# Side-chain swaps in a minibinder against a BadM/Rrf2 family protein

The target is a BadM/Rrf2 family transcriptional protein from Planctomycetota.

Target sequence: MKISAKAEYACLAMFELAKRHGGPRPTQIHLVAEAQAIPSQYLVQILIQLQRAGLVRSERGAKGGYRLAREPQDISVGEVLRVIDGPLMVTRAPQPGQEGEETGGKQFREIWAEVQEAMSEVVDRRSFSDLVSMYEKEFEVKKGKNDRG

Starting binder: SREELAKRIFELFAESGEEALNEAESPDDIKEIIETYLDEFEYELKSKGFTDEEVIKKAVEKFKEKLNEIVAAKQ

The predicted pose of the binder on its target:
Amino acid sequence: MKISAKAEYACLAMFELAKRHGGPRPTQIHLVAEAQAIPSQYLVQILIQLQRAGLVRSERGAKGGYRLAREPQDISVGEVLRVIDGPLMVTRAPQPGQEGEETGGKQFREIWAEVQEAMSEVVDRRSFSDLVSMYEKEFEVKKGKNDRG
Amino acid sequence: SREELAKRIFELFAESGEEALNEAESPDDIKEIIETYLDEFEYELKSKGFTDEEVIKKAVEKFKEKLNEIVAAKQ
Repeated sequence: MKISAKAEYACLAMFELAKRHGGPRPTQIHLVAEAQAIPSQYLVQILIQLQRAGLVRSERGAKGGYRLAREPQDISVGEVLRVIDGPLMVTRAPQPGQEGEETGGKQFREIWAEVQEAMSEVVDRRSFSDLVSMYEKEFEVKKGKNDRG
Repeated sequence: SREELAKRIFELFAESGEEALNEAESPDDIKEIIETYLDEFEYELKSKGFTDEEVIKKAVEKFKEKLNEIVAAKQ
């Protein structure tokens, strides 16, 4: 299953707020949108969902902007994905009242469960603090190369 | 055209706003959602080159009316 565009944008929004965490001011919505190239209509809705989940908070209403509500090291990528997309599913759930599980489907369900567990492990071990650190290391490498340009 | 662009922005923001308002949990939540969408709609118009303040104010007022209609329809 693919991560939704909305969930991807939510991760980018969380990343931008994590980069600015600890700064003197909350970050206005349009600055997040511009920094991460997020369509504005998605971002407003995303931030409202993230706020309801306790991952961000607005200060002085939306005009003041947004901050992370928790430390970046305490927020995983997987947590954000589940807020936006719900449980991470490899396959769609069976329809209600359907009994179509008597075939080789059991063997494949076991394989899909392993894939789902592996996916969850990857996204749940990555915090937004980790992502900011990775970004900052790449920025320092590019800066060193460009200094002689 | 400018008119087509303004209509598209209005439609996109109205659709997104309706989705957010459908999930609103309290009157205070509704108020905050509306204020947020009004501010971002106005900003989007300006960012796309709308400069006439009276045109912008009128568009924002129409958008606010649309959001209020959505709230009324849900009660």

All structures and binding outcomes described here are computed rather than measured.

## Glutamate 32 to histidine, aspartate 39 to asparagine

This pair of swaps has no predicted effect on binding relative to the reference, the best design so far, here the starting binder. On the binder's second helix, His32 rests against target Arg60, whereas the glutamate only grazes target Gln51 and Ser58. Neutral Asn39 gives up the salt bridge to target Lys63, which is either dispensable or offset by the histidine.

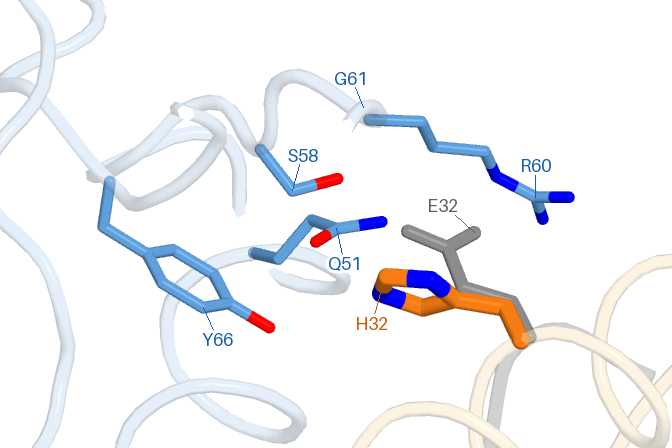
Glutamate 32 to histidine, old side chain gray and new orange, with target residues including Gln51, Ser58 and Arg60 in blue. Dashes in these pictures mark polar contacts in a single prediction; the discussion ignores those that don't recur across predictions.

## Glutamate 32 to arginine, glutamate 40 to lysine

These swaps are predicted to make the variant a far weaker binder than the reference. No reliable pose emerges, so its contacts are unknown. Glu40 ordinarily lies against target Ile29 and Val44. Reversing two charges near target Arg60 and Lys63 may cause repulsion, though neither swap can be blamed individually.

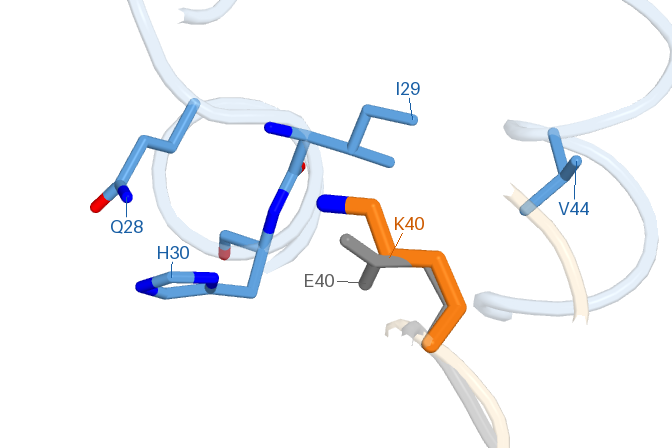
Glutamate 40 to lysine, laid onto the reference pose, near target Ile29, His30 and Val44.

## Glutamate 19 to asparagine, aspartate 39 to glutamine

Were the binder to take on Asn19 and Gln39, the expected result would be essentially unchanged binding. The shorter Asn19, on the first helix, loses the hydrogen bond to target Gln45, and Gln39 merely brushes target Ala62 and Lys63. Neither that hydrogen bond nor the Lys63 salt bridge appears essential here.

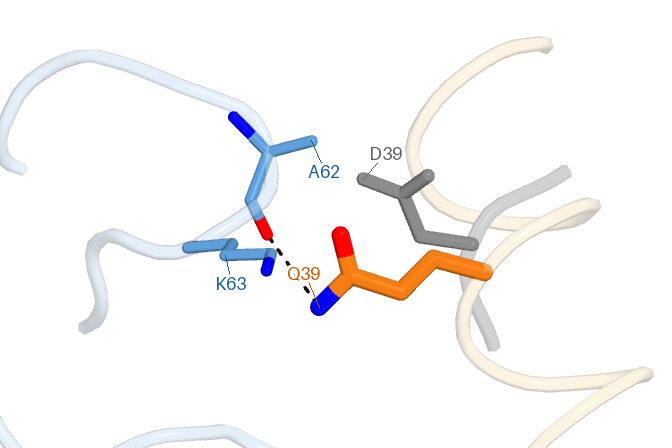
Aspartate 39 to glutamine, beside target Ala62 and Lys63.

## Serine 16 to leucine, isoleucine 33 to aspartate

Following these swaps, the modelled complex is much less stable, and no trustworthy pose is found. In the reference, Ser16 hydrogen-bonds to the backbone of target Gln41, and Ile33 lies against target Ile48. Leucine may crowd the first site, or aspartate may bury a charge at the second.

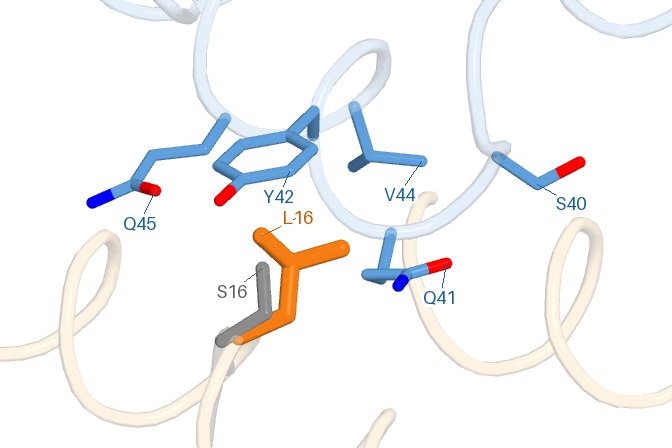
Serine 16 to leucine, laid onto the reference pose, near target Gln41, Tyr42 and Gln45.

## Leucine 12 to glutamate, phenylalanine 13 to tryptophan

Introducing Glu12 and Trp13 into the first helix improves predicted binding. Tryptophan keeps the phenylalanine's contacts with target Ser40 and Gln41 and extends to Val44, while Glu12 largely withdraws from Gln41. The larger ring plausibly covers more surface, although the swaps are not tested apart. This variant becomes the reference.

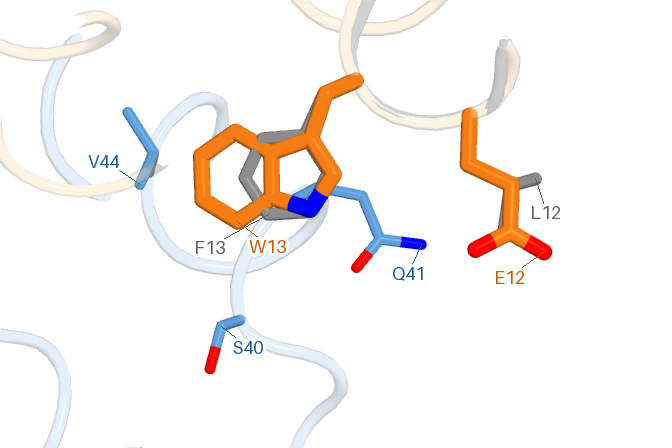
Phenylalanine 13 to tryptophan and leucine 12 to glutamate, with target Ser40, Gln41 and Val44.

## Aspartate 39 to glutamate, tyrosine 43 to arginine

With Glu39 and Arg43, the binder is expected to be on par with the reference. Asp39 has no steady partner in the current reference, but the longer glutamate forms a salt bridge with target Arg60. Arg43 leaves target His30 for Gly64, and both new residues hydrogen-bond to the backbone of target Gly61. The pose shifts and binder Glu23 loses its salt bridge to target Arg52, so gains and losses may cancel.

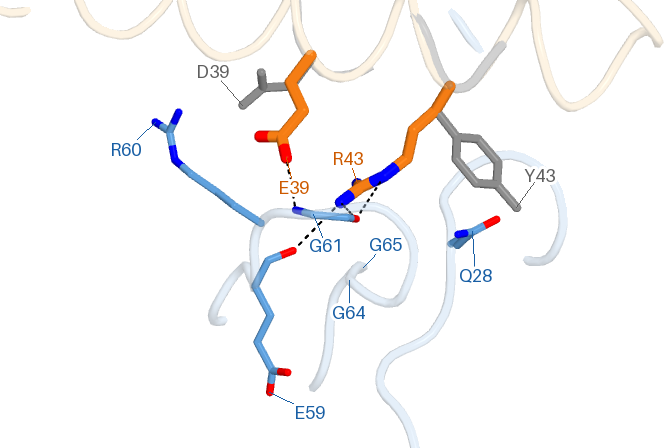
Tyrosine 43 to arginine and aspartate 39 to glutamate, with the old binder laid onto the new pose, near target Arg60, Gly61 and Gly64.

## Glutamate 19 to arginine, tyrosine 37 to isoleucine

Adopting Arg19 and Ile37 would bring a large predicted loss of binding. Arg19 forfeits the hydrogen bond to target Gln45, while Ile37 still meets target Val44. Elsewhere, binder Glu40 leaves Val44 and Glu23 loses its bridge to target Arg52. Replacing a flat ring with a shorter, branched side chain may unsettle the packing, and the added positive charge may contribute.

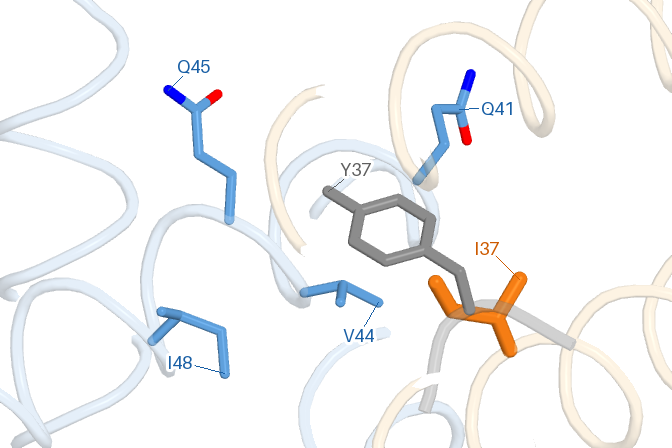
Tyrosine 37 to isoleucine, among target Gln41, Val44, Gln45 and Ile48.

## Glutamate 19 to arginine, tyrosine 43 to alanine

With Arg19 and Ala43, the complex is predicted to be less stable. Arg19 only skims target Tyr42 and Gln45, and alanine is too short to reach target His30. Binder Glu23 trades target Arg52 for Lys6, and Asp39 pairs with target Arg60, evidently without making up the deficit. Arginine 19 is common to this setback and the previous one, which makes it a suspect.

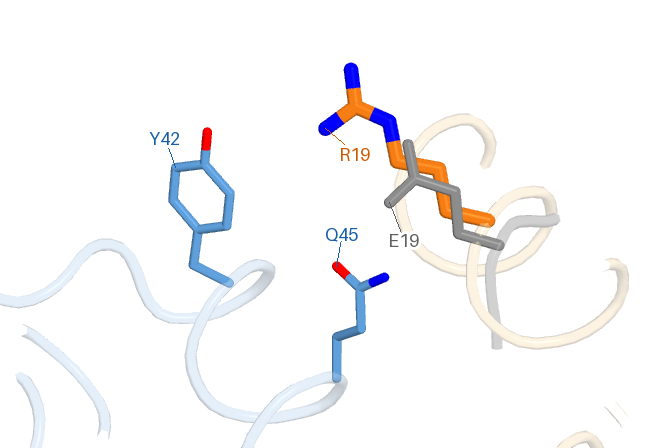
Glutamate 19 to arginine, beside target Tyr42 and Gln45.

## Asparagine 22 to lysine, tyrosine 43 to arginine

Introducing Lys22 and Arg43 leaves predicted binding about the same. Position 22 has no lasting target contact with either side chain. Arg43 again exchanges target His30 for a hydrogen bond to the Gly61 backbone, and binder Glu23 again loses its bridge to target Arg52. Arginine seems a workable alternative to tyrosine here.

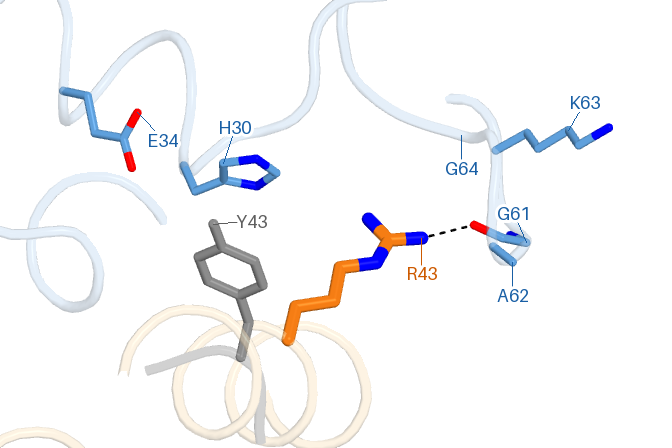
Tyrosine 43 to arginine, with target His30, Gly61 and Gly64.

## Phenylalanine 10 to isoleucine, serine 16 to valine

In terms of predicted binding, these first-helix swaps make the binder superior to the reference. Position 10 stays off the interface. Val16 gives up serine's hydrogen bonds but packs against target Gln41, Tyr42 and Gln45, suggesting that a compact nonpolar group suits this patch. Binder Tyr37 gains a hydrogen bond to the target's Gln41 backbone and Glu23 another to Gln49, although Trp13 leaves Val44. Both swaps are carried forward.

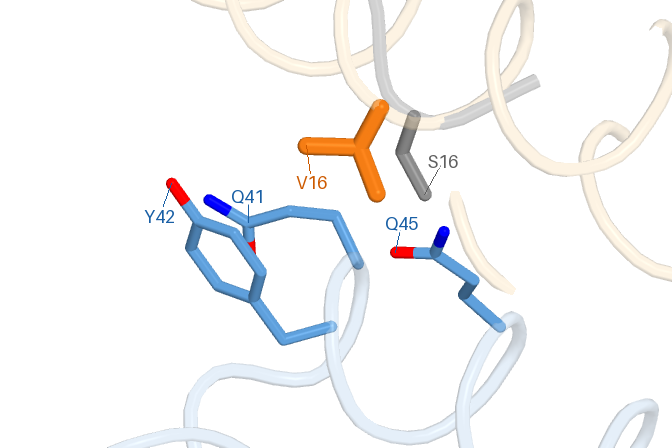
Serine 16 to valine, against target Gln41, Tyr42 and Gln45.

## Glutamate 12 to lysine, glutamate 23 to arginine

Were the binder to acquire Lys12 and Arg23, binding would be expected to weaken. Position 12 remains marginal to target Gln41. Arg23 keeps a backbone hydrogen bond with target Arg52 but loses the salt bridge and the bond to target Gln49. It also sits close to target Lys6, making repulsion between positive charges a likely cost.

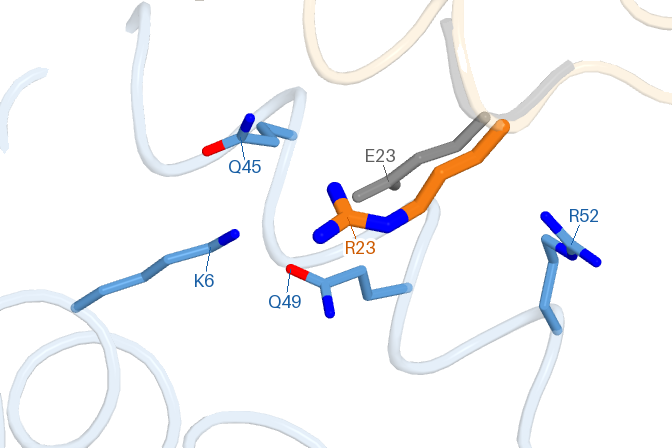
Glutamate 23 to arginine, near target Lys6, Gln49 and Arg52.

## Glutamate 19 to asparagine, alanine 20 to glutamine

Following the swaps to Asn19 and Gln20, the computed complex is far less stable. Asn19 loses the bond to target Gln45, and Gln20 presses on target Ile48, which alanine scarcely reaches. Binder Glu23 and Tyr37 lose their hydrogen bonds to target Gln49 and Gln41, respectively. Since Asn19 is tolerated in an earlier variant, crowding by glutamine is the likelier cause.

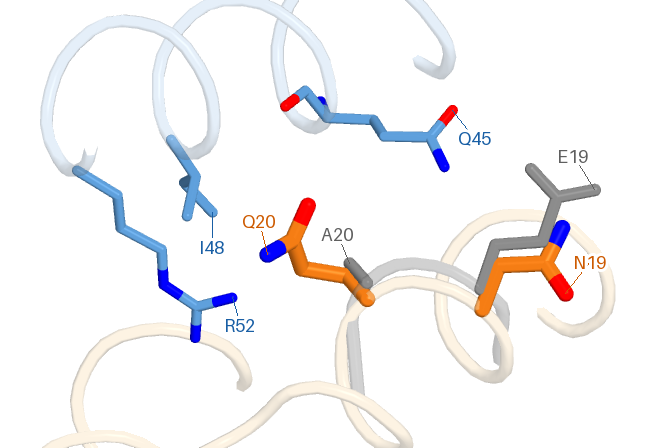
Alanine 20 to glutamine and glutamate 19 to asparagine, with target Gln45, Ile48 and Arg52.

## Glutamate 32 to phenylalanine, tyrosine 43 to phenylalanine

Placing phenylalanine at both positions weakens predicted binding. Phe32 settles against target Ser58, and Phe43 retains the contact with target His30. The contacts do not explain the decline, though both swaps remove polar groups.

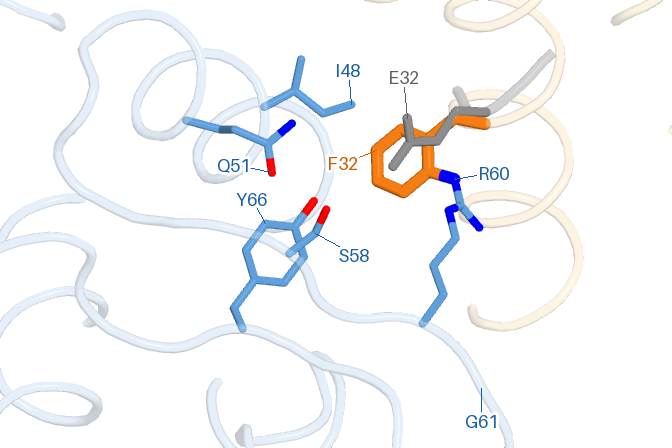
Glutamate 32 to phenylalanine, near target Gln51, Ser58 and Arg60.

## Arginine 2 to methionine, alanine 20 to threonine

With Met2 and Thr20, the variant is predicted to bind better than the reference. Position 2 has no steady target contact before or after. Thr20 packs against target Gln45, which alanine only grazes, and binder Glu40 gains a hydrogen bond to the backbone of target His30. Threonine may fill a space too tight for glutamine. The variant becomes the reference.

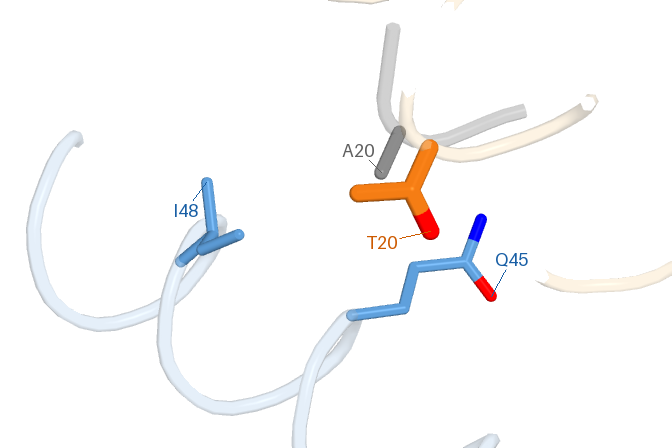
Alanine 20 to threonine, beside target Gln45 and Ile48.

## Threonine 36 to leucine, tyrosine 37 to phenylalanine

Taking on Leu36 and Phe37 would produce no appreciable change in predicted binding. Leucine adds the nonpolar target Ile29 and Ile48 to threonine's contacts with Val44 and Ala62. Phe37 stays on Val44 but, lacking a hydroxyl, loses the bond to target Gln41. Binder Thr20 and Glu23 also release target Gln45 and Gln49, perhaps offsetting the extra packing.

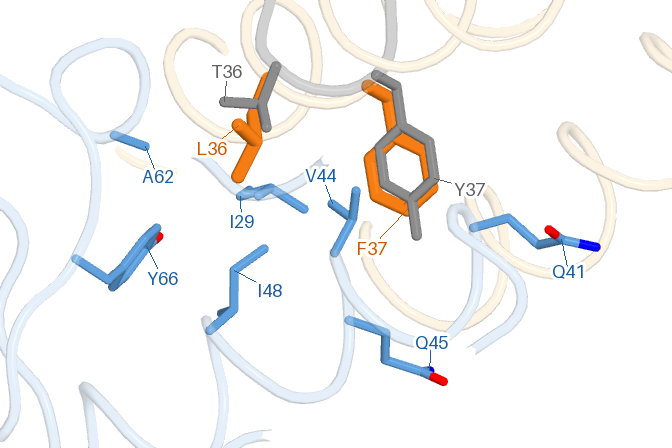
Threonine 36 to leucine and tyrosine 37 to phenylalanine, with target Ile29, Gln41, Val44, Ile48 and Ala62.

## Glutamate 65 to lysine, lysine 74 to leucine

After these swaps, the modelled complex is about equally stable. Both lie on the binder's third helix and make no persistent target contact, which probably explains the indifference.

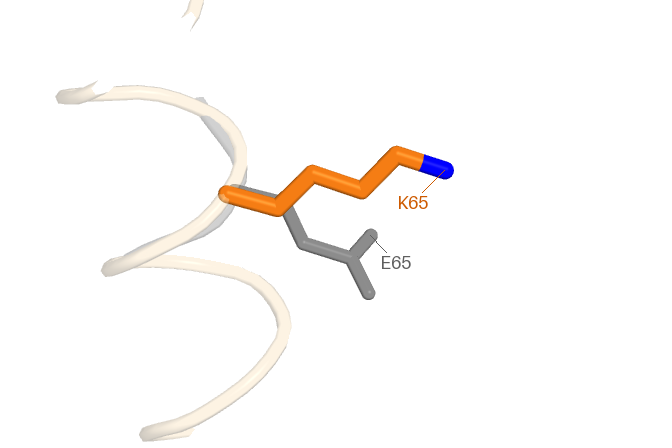
Glutamate 65 to lysine, with no target residue close enough to be drawn.

## Glutamate 23 to glycine, tyrosine 37 to phenylalanine

Introducing Gly23 and Phe37 has little or no effect on predicted binding. Glycine abandons the bonds to target Gln49 and Arg52, and Phe37 keeps only target Val44, while binder Thr20 gains a hydrogen bond to target Gln45. Removing the charge at position 23 thus seems easier to accommodate than reversing it.

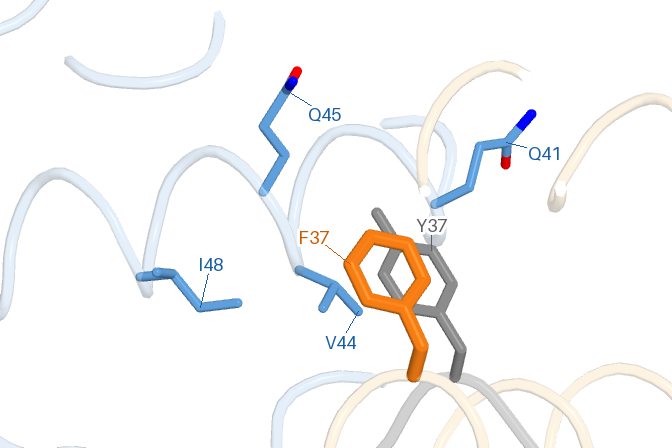
Tyrosine 37 to phenylalanine, among target Gln41, Val44, Gln45 and Ile48.

## The final design

The best design carries Met2, Ile10, Glu12, Trp13, Val16 and Thr20. It is predicted to bind far better than the starting binder, with a confidently modelled interface.

Final sequence: SMEELAKRIIEEWAEVGEETLNEAESPDDIKEIIETYLDEFEYELKSKGFTDEEVIKKAVEKFKEKLNEIVAAKQ

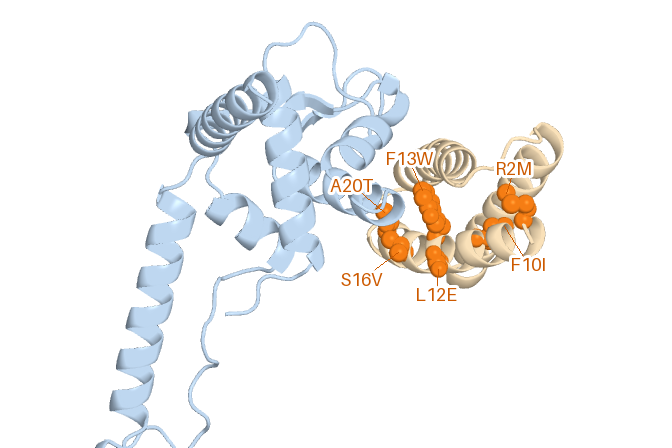
The final complex, target pale blue and binder pale orange, with side chains that differ from the start as orange spheres.

## What the target wants from a binder

The predictions favor close packing on the target helix running from Ser40 to Arg52. On the binder's first helix, this means a large aromatic at 13, a compact nonpolar residue at 16 and a small one such as threonine at 20. On the second, they favor tyrosine or phenylalanine at 37 against target Val44, with Ile33 and Glu40 retained. Position 36 accepts threonine or leucine, and 43 tyrosine or arginine.

Binder Glu23, Glu25 and Asp29 complement target Arg52, and Asp39 pairs with target Lys63, although the bridges from 23 and 39 appear dispensable. Because every swap is tested in a pair, the cautions are inferences: avoid positive charge at 19, 23, 32 and 40, longer side chains at 16 and 20, aspartate at 33, phenylalanine at 32, isoleucine at 37 and alanine at 43.